Changes to an antibody Fv against an ASCH domain protein

The starting design was an antibody Fv modelled against an ASCH domain-containing protein from Aspergillaceae. Structures and binding outcomes alike came from prediction, with nothing measured in the lab.

Target: MKSTSDIFMSIKPEHMQNIASGSKNHEYRSYLLPSSIKHIWFYTTSPIKRIEYVARISPGKIPGEVPNDGGIGNAEFNAGLKESKYGYEILALWEVEDAR

Starting design: VH: QVQLPESGPRLVKPSETLSLTCSVSGESGSNDAGIFTWIRQHPGKGLEWIGNIYYTGDTNYSPSLKTRLTISIDTSKNQFYLRLNSATAADTAVYYCARTERPSKGRIYEPRGMGVWGQGTTVTVSS VL: DIVMTQSPLSLPVTPGEPASISCRSSQSLLDSSGNSYLDWYLQKPGQSPQLLIYLASNRASGVPDRFSGSGSGTYFTLKISRVEAEDVGVYYCMQGFQLPKTFGQGTKVEIK

Backbone model:
Amino acid sequence: MKSTSDIFMSIKPEHMQNIASGSKNHEYRSYLLPSSIKHIWFYTTSPIKRIEYVARISPGKIPGEVPNDGGIGNAEFNAGLKESKYGYEILALWEVEDAR
Amino acid sequence: QVQLPESGPRLVKPSETLSLTCSVSGESGSNDAGIFTWIRQHPGKGLEWIGNIYYTGDTNYSPSLKTRLTISIDTSKNQFYLRLNSATAADTAVYYCARTERPSKGRIYEPRGMGVWGQGTTVTVSS
Amino acid sequence: DIVMTQSPLSLPVTPGEPASISCRSSQSLLDSSGNSYLDWYLQKPGQSPQLLIYLASNRASGVPDRFSGSGSGTYFTLKISRVEAEDVGVYYCMQGFQLPKTFGQGTKVEIK
């Protein structure tokens, strides 16, 4: 399948709410996604237990490459204080309205 | 169209608290409304960023004002508040609220500049 | 704090002619995605600021195409291809890369 630009990721409800509000503008993970991956389909875990949003993302960023703009986790990531090694900027966010 | 009228007392005595309200109206204006920012402009001078708030209540403050500053939200009223304690003459300015514009309702969130501004309200700190 | 320096601070113009304003930041505003976190605002006389350009080069909704932004990293330019009388006011650049967000001093554009 040539359309491998999408990946699915689990996320806690609190973090998803922060992404939806804009207060969290980067998603932090331990692994580097291929640059061909453009979208994350977020599965919000219990109690929501469904895909609520899909995001368009940047390529992976390393510490020091993320703006110190007050976004949740950004300063900590740049200071090397998170275990995550890569940050992915949320460039656009769509709400998935289909239930389950 | 989203509108962001600011309101509050125009005269504040030194040492008192400067309090302003930004009311969100026009469009949905509900909790999906992005990032709200307070900006001020001193007489004859440029623009100064004060701080911002998200509809979740999370805030960022200018370091120079942080010890005196509280920004808060009442989502049920679609209102954002600025409180600046221990006012001095140096706080005399026009105060604006602004919102980072989101390009489409409920579908795309993109980082943008401040696309919607209130009309501004003048606050004078004087005896 | 990132210092934003505009040039010129005063710009007398003749309608119909081009105009150019520069903005320099004391640190790079470029992230690894290729975005420069630089906005341009216009404050017309007696009005609130209005957004013209975001992320260095994107025109905000409703902004005429005679306005264009360019630049990356530490040096940015706003160009008006043909100035109109309604373009008078004070132009500000602003960086959103690092808190506190900071503005340039402003460039006052006025008709000769």

Numbering runs sequentially along each chain. Heavy CDR-H3 lay along the target's L91–E95 strand, where heavy Y109 made backbone hydrogen bonds and heavy I108 touched A92 and W94. Heavy Y54 covered the target's G22–S23 loop. Light F97 and L99 hydrogen-bonded to the backbone of target N68, while CDR-L1 faced target K61, E65 and E89. Each mutant was made from, and compared with, the best design so far, called the template.

1. Bottom line on heavy Y54R: much poorer predicted binding. The tyrosine had rested against target G22 and S23, but the mutant could not be placed reliably. A flexible, charged side chain may be a poor cover for this small-residue loop.

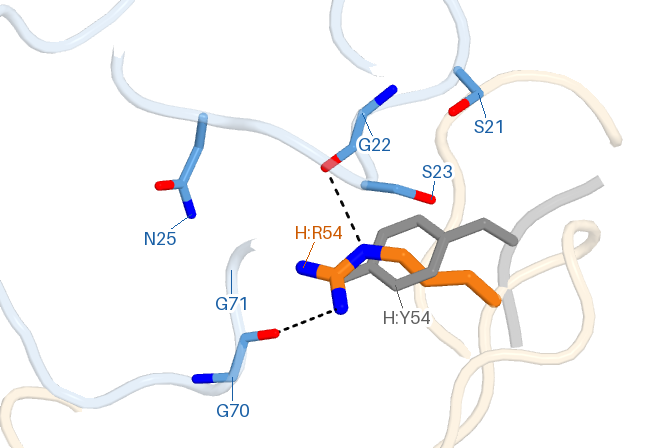
Heavy Y54R near target S21, G22 and S23, with the old side chain gray, the new one orange and target residues blue. In every panel, a dashed line is a polar contact in that particular model; the text counts only contacts that most of the models share.

2. Bearing heavy G34T + light L99Y, the binder was predicted to bind far less strongly. Heavy G34 had grazed target S21, and light L99 had lain against target D69 and G70. Both changes added bulk, but with no dependable model of the complex, neither could be singled out.

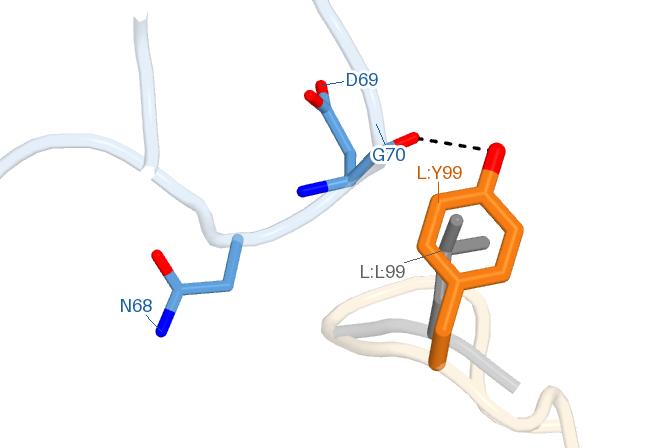
Light L99Y beside target N68, D69 and G70.

3. In predicted binding, heavy G34S + Y109R was neither a gain nor a loss, and the template stayed. The serine made no lasting contact. The arginine touched target A92 and L93 without the tyrosine's backbone hydrogen bonds, while heavy R107 picked one up with L93, possibly compensating. Light Y37 lost its hydrogen bond to target E89.

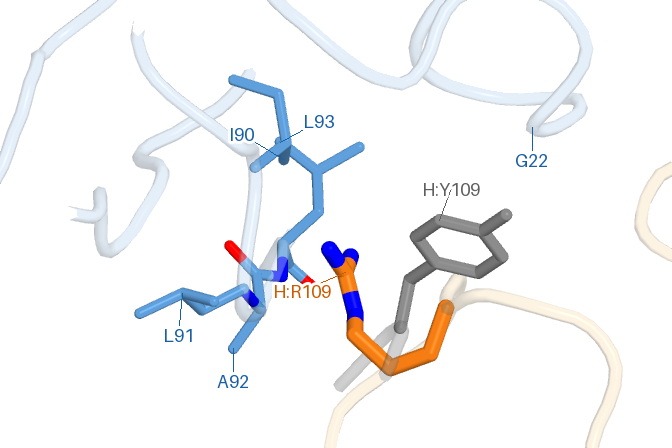
Heavy Y109R beside target L91, A92 and L93.

4. The bottom line on heavy Y54K + light F97V was much weaker predicted binding. The change removed the rings lying against target G22–S23 and P67, and no trustworthy pose emerged. Lysine at heavy 54 echoed the earlier arginine, though the valine may also have contributed.

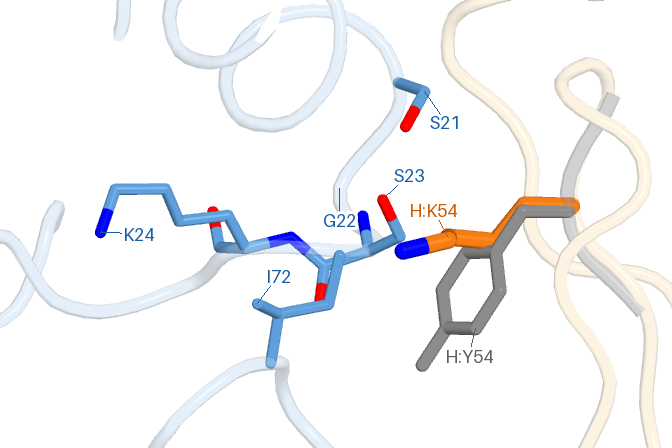
Heavy Y54K near target S21, G22 and S23, with the mutant laid onto the template's pose.

5. Bearing light F97Y, the binder was predicted to bind more strongly, and this became the template. Like phenylalanine, tyrosine sat against target P67 and kept the backbone hydrogen bond to N68. Elsewhere, heavy R107 gained contact with target W94. The added hydroxyl had no evident partner, so the local contacts did not explain the gain.

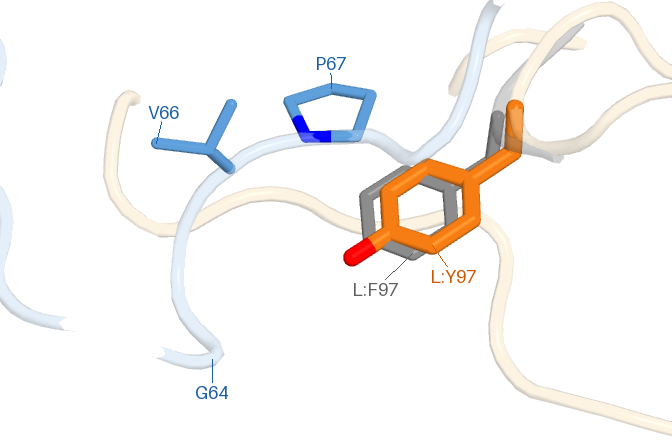
Light F97Y beside target V66 and P67.

6. In terms of modelled binding, heavy I108T was level with the template and was not kept. Isoleucine had touched target Y53, L93 and E95 and hydrogen-bonded to the L93 backbone. The smaller, more polar threonine only skimmed the strand, and heavy R107 left target W94. A new hydrogen bond from light S33 to target E89 may have offset these losses.

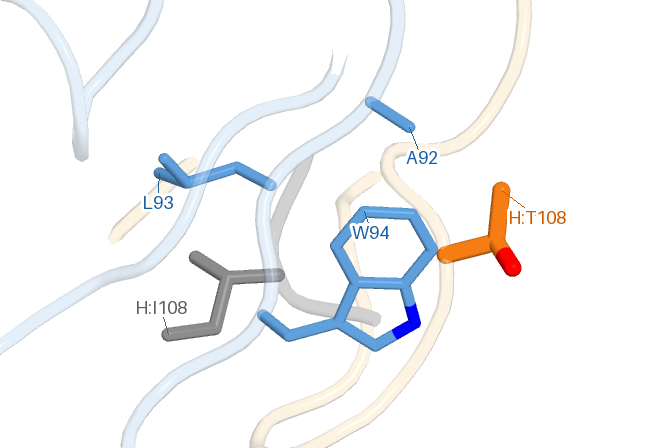
Heavy I108T near target A92, L93 and W94, with the old binder laid onto the new pose.

7. Bottom line on light L99V: predicted binding unaffected, template unchanged. Valine kept the backbone hydrogen bond to target N68 and the contact with D69, but no longer reached G70. Heavy R102 gained contacts with target I19 and G22, while heavy I108 lost its bond to L93. Leucine's extra length appeared dispensable.

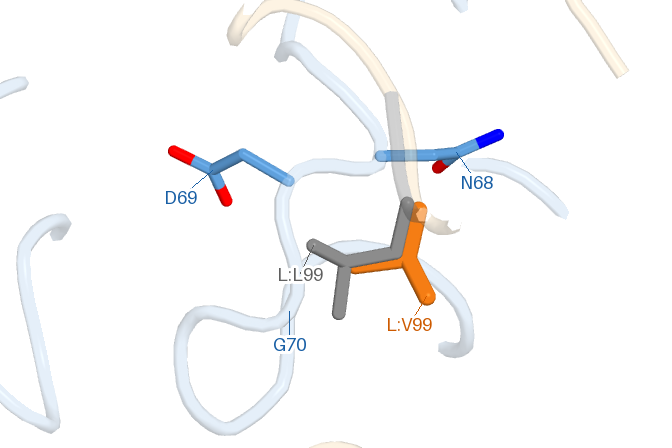
Light L99V beside target N68, D69 and G70.

8. With heavy G106D, the binder was expected to bind with unchanged strength, so the glycine stayed. Both residues merely brushed target W94. The position probably lay too far toward the rim for the added charge to matter.

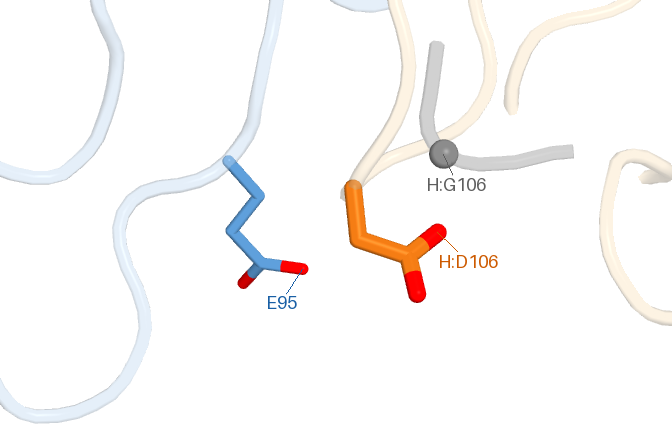
Heavy G106D near target E95.

9. For predicted binding, heavy P111F was no step in either direction and was set aside. Proline had made only slight contact with target I90 and L91, whereas phenylalanine settled against G22 and I90. Heavy D58 lost contact with target S23. There was apparently room for a large hydrophobic ring, but no net benefit.

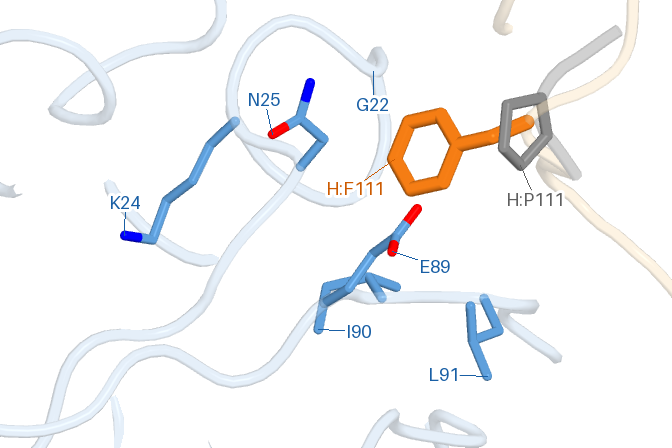
Heavy P111F near target G22, I90 and L91.

10. Heavy Y54Q came down to much poorer predicted binding. Tyrosine had spanned target S21 to S23. Glutamine hydrogen-bonded to the side chain and backbone of S23 but touched only that residue, and heavy D58 and N60 lost their contacts with target S23 and G70. Hydrogen bonds seemed no substitute for nonpolar coverage here.

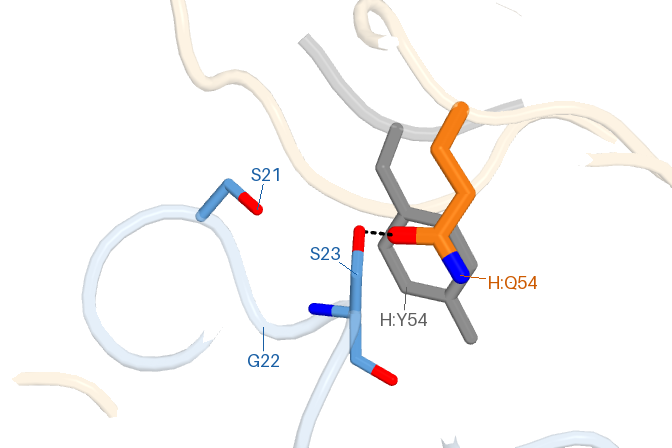
Heavy Y54Q beside target S21, G22 and S23.

11. Bearing light S32R + G96I, the binder was predicted to bind far more strongly and became the template. Serine had simply touched target E65. Arginine formed a salt bridge with it, lay along K61 and hydrogen-bonded to the G60 backbone. Isoleucine, like glycine before it, hardly reached target D69. Heavy P111 and light Q98 gained contact with target L91 and N68 respectively, though light Y97 lost its backbone bond to N68. The arginine offered the more visible explanation, but neither change was tested alone.

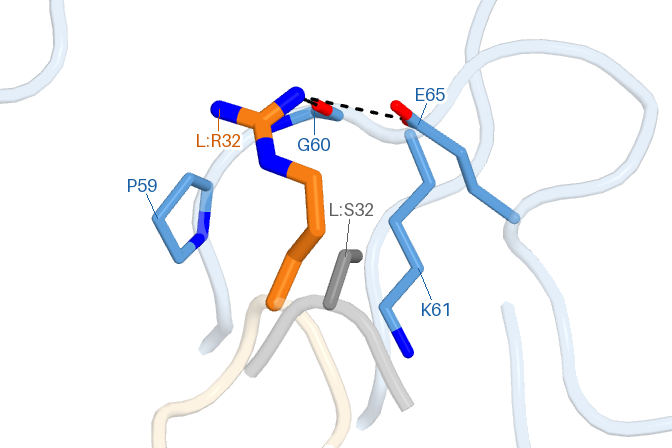
Light S32R beside target G60, K61 and E65.

12. In terms of predicted binding, light Y37R was an improvement and was carried forward. Tyrosine had offered a hydrogen bond to target E89, whereas arginine formed salt bridges with both D69 and E89. Pairing with these acids probably outweighed the nearby positive charge of target K61. Heavy G34 also gained a backbone hydrogen bond to target S21.

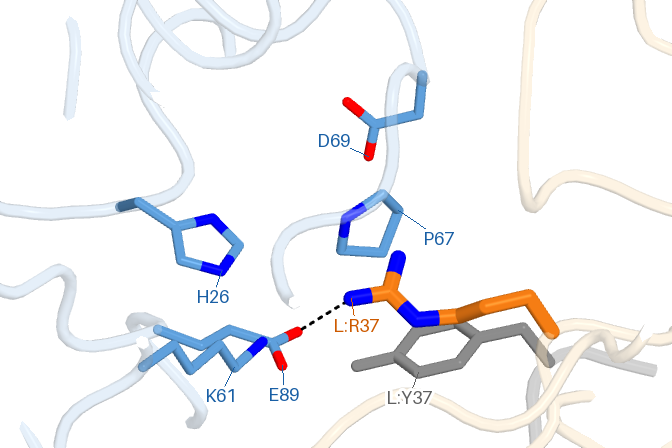
Light Y37R among target K61, D69 and E89.

13. Bottom line on heavy Y109V: much poorer predicted binding. Tyrosine had reached target G22, I90 and L93 and bonded to the L93 backbone. Valine kept only a contact with L93, and heavy G34 lost its bond to target S21. Since arginine had been tolerated here in an earlier double mutant, length may have mattered more than aromaticity.

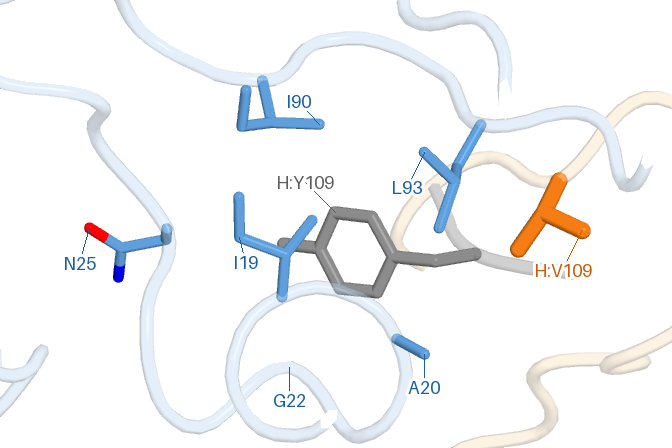
Heavy Y109V near target G22, I90 and L93.

14. Carrying heavy Y54V, the binder was predicted to bind about as strongly as the template, which was retained. Valine touched target S21 and S23 in place of G22 and S23. Heavy Y55, T56 and N60 gained contacts with target S21, Q17 and G70 respectively, while heavy G34 lost its backbone bond. Set against arginine, lysine and glutamine on earlier templates, this suggested a need for nonpolar surface rather than a ring as such.

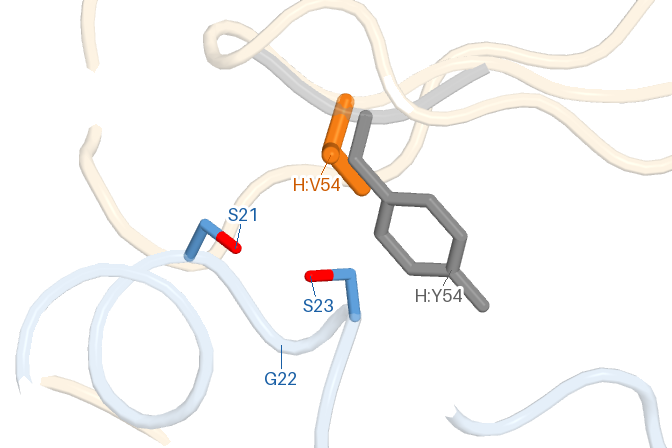
Heavy Y54V beside target S21, G22 and S23.

15. In modelled binding, heavy I108V was neither a gain nor a loss, and it was not adopted. Valine preserved isoleucine's contacts with target A20, Y53, L93, W94 and E95, along with the backbone hydrogen bond to L93. The slightly smaller branched side chain appeared to fit equally well.

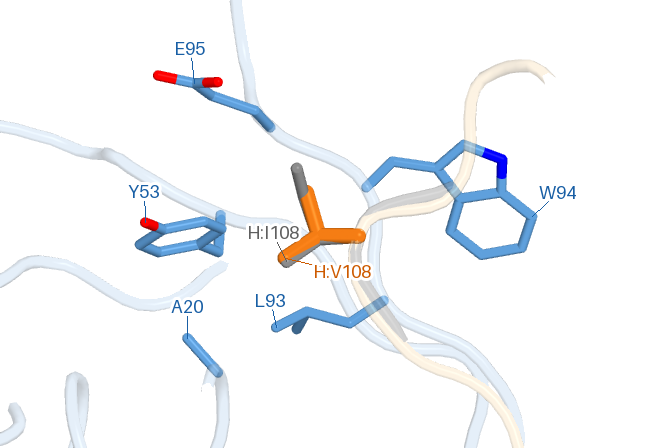
Heavy I108V among target A20, Y53, L93, W94 and E95.

16. The bottom line on heavy P111S was much weaker predicted binding. Proline now rested against target L91, but serine held no consistent contact, and heavy R107 came away from target A92 and W94. As phenylalanine had been tolerated earlier, lost hydrophobic bulk was a likelier cause than lost proline rigidity alone.

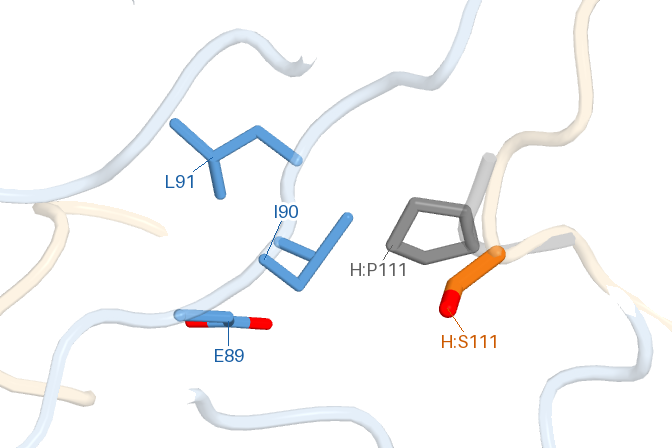
Heavy P111S near target E89, I90 and L91.

The best design was mutant 12, carrying light S32R + Y37R + G96I + F97Y with the heavy chain unchanged. It had a confidently modelled interface and was predicted to bind far better than the start.

Final design: VH: QVQLPESGPRLVKPSETLSLTCSVSGESGSNDAGIFTWIRQHPGKGLEWIGNIYYTGDTNYSPSLKTRLTISIDTSKNQFYLRLNSATAADTAVYYCARTERPSKGRIYEPRGMGVWGQGTTVTVSS VL: DIVMTQSPLSLPVTPGEPASISCRSSQSLLDRSGNSRLDWYLQKPGQSPQLLIYLASNRASGVPDRFSGSGSGTYFTLKISRVEAEDVGVYYCMQIYQLPKTFGQGTKVEIK

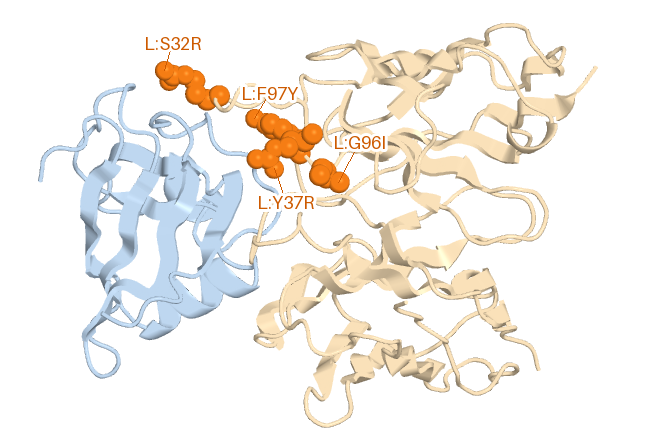
The final complex, with the target pale blue, the binder pale orange and side chains that differ from the start as orange spheres.

On the light side, the predictions favored arginine facing the target's acids: light 37 against D69 and E89, and light 32 against E65, the latter tested only alongside light G96I. They preferred tyrosine to phenylalanine at light 97, over target P67. Leucine or valine served at light 99, whose backbone bonded to target N68.

On the heavy side, they favored keeping CDR-H3 along the target's L91–E95 strand, with a long side chain at heavy 109 and a hydrophobic one at heavy 111. Heavy 108 accepted isoleucine, valine or threonine. Heavy 54 needed a nonpolar residue, tyrosine or valine, over the target's S21–S23 stretch. The changes to avoid were charged or amide side chains at heavy 54, valine at heavy 109, serine at heavy 111, and the pairing of heavy G34T + light L99Y.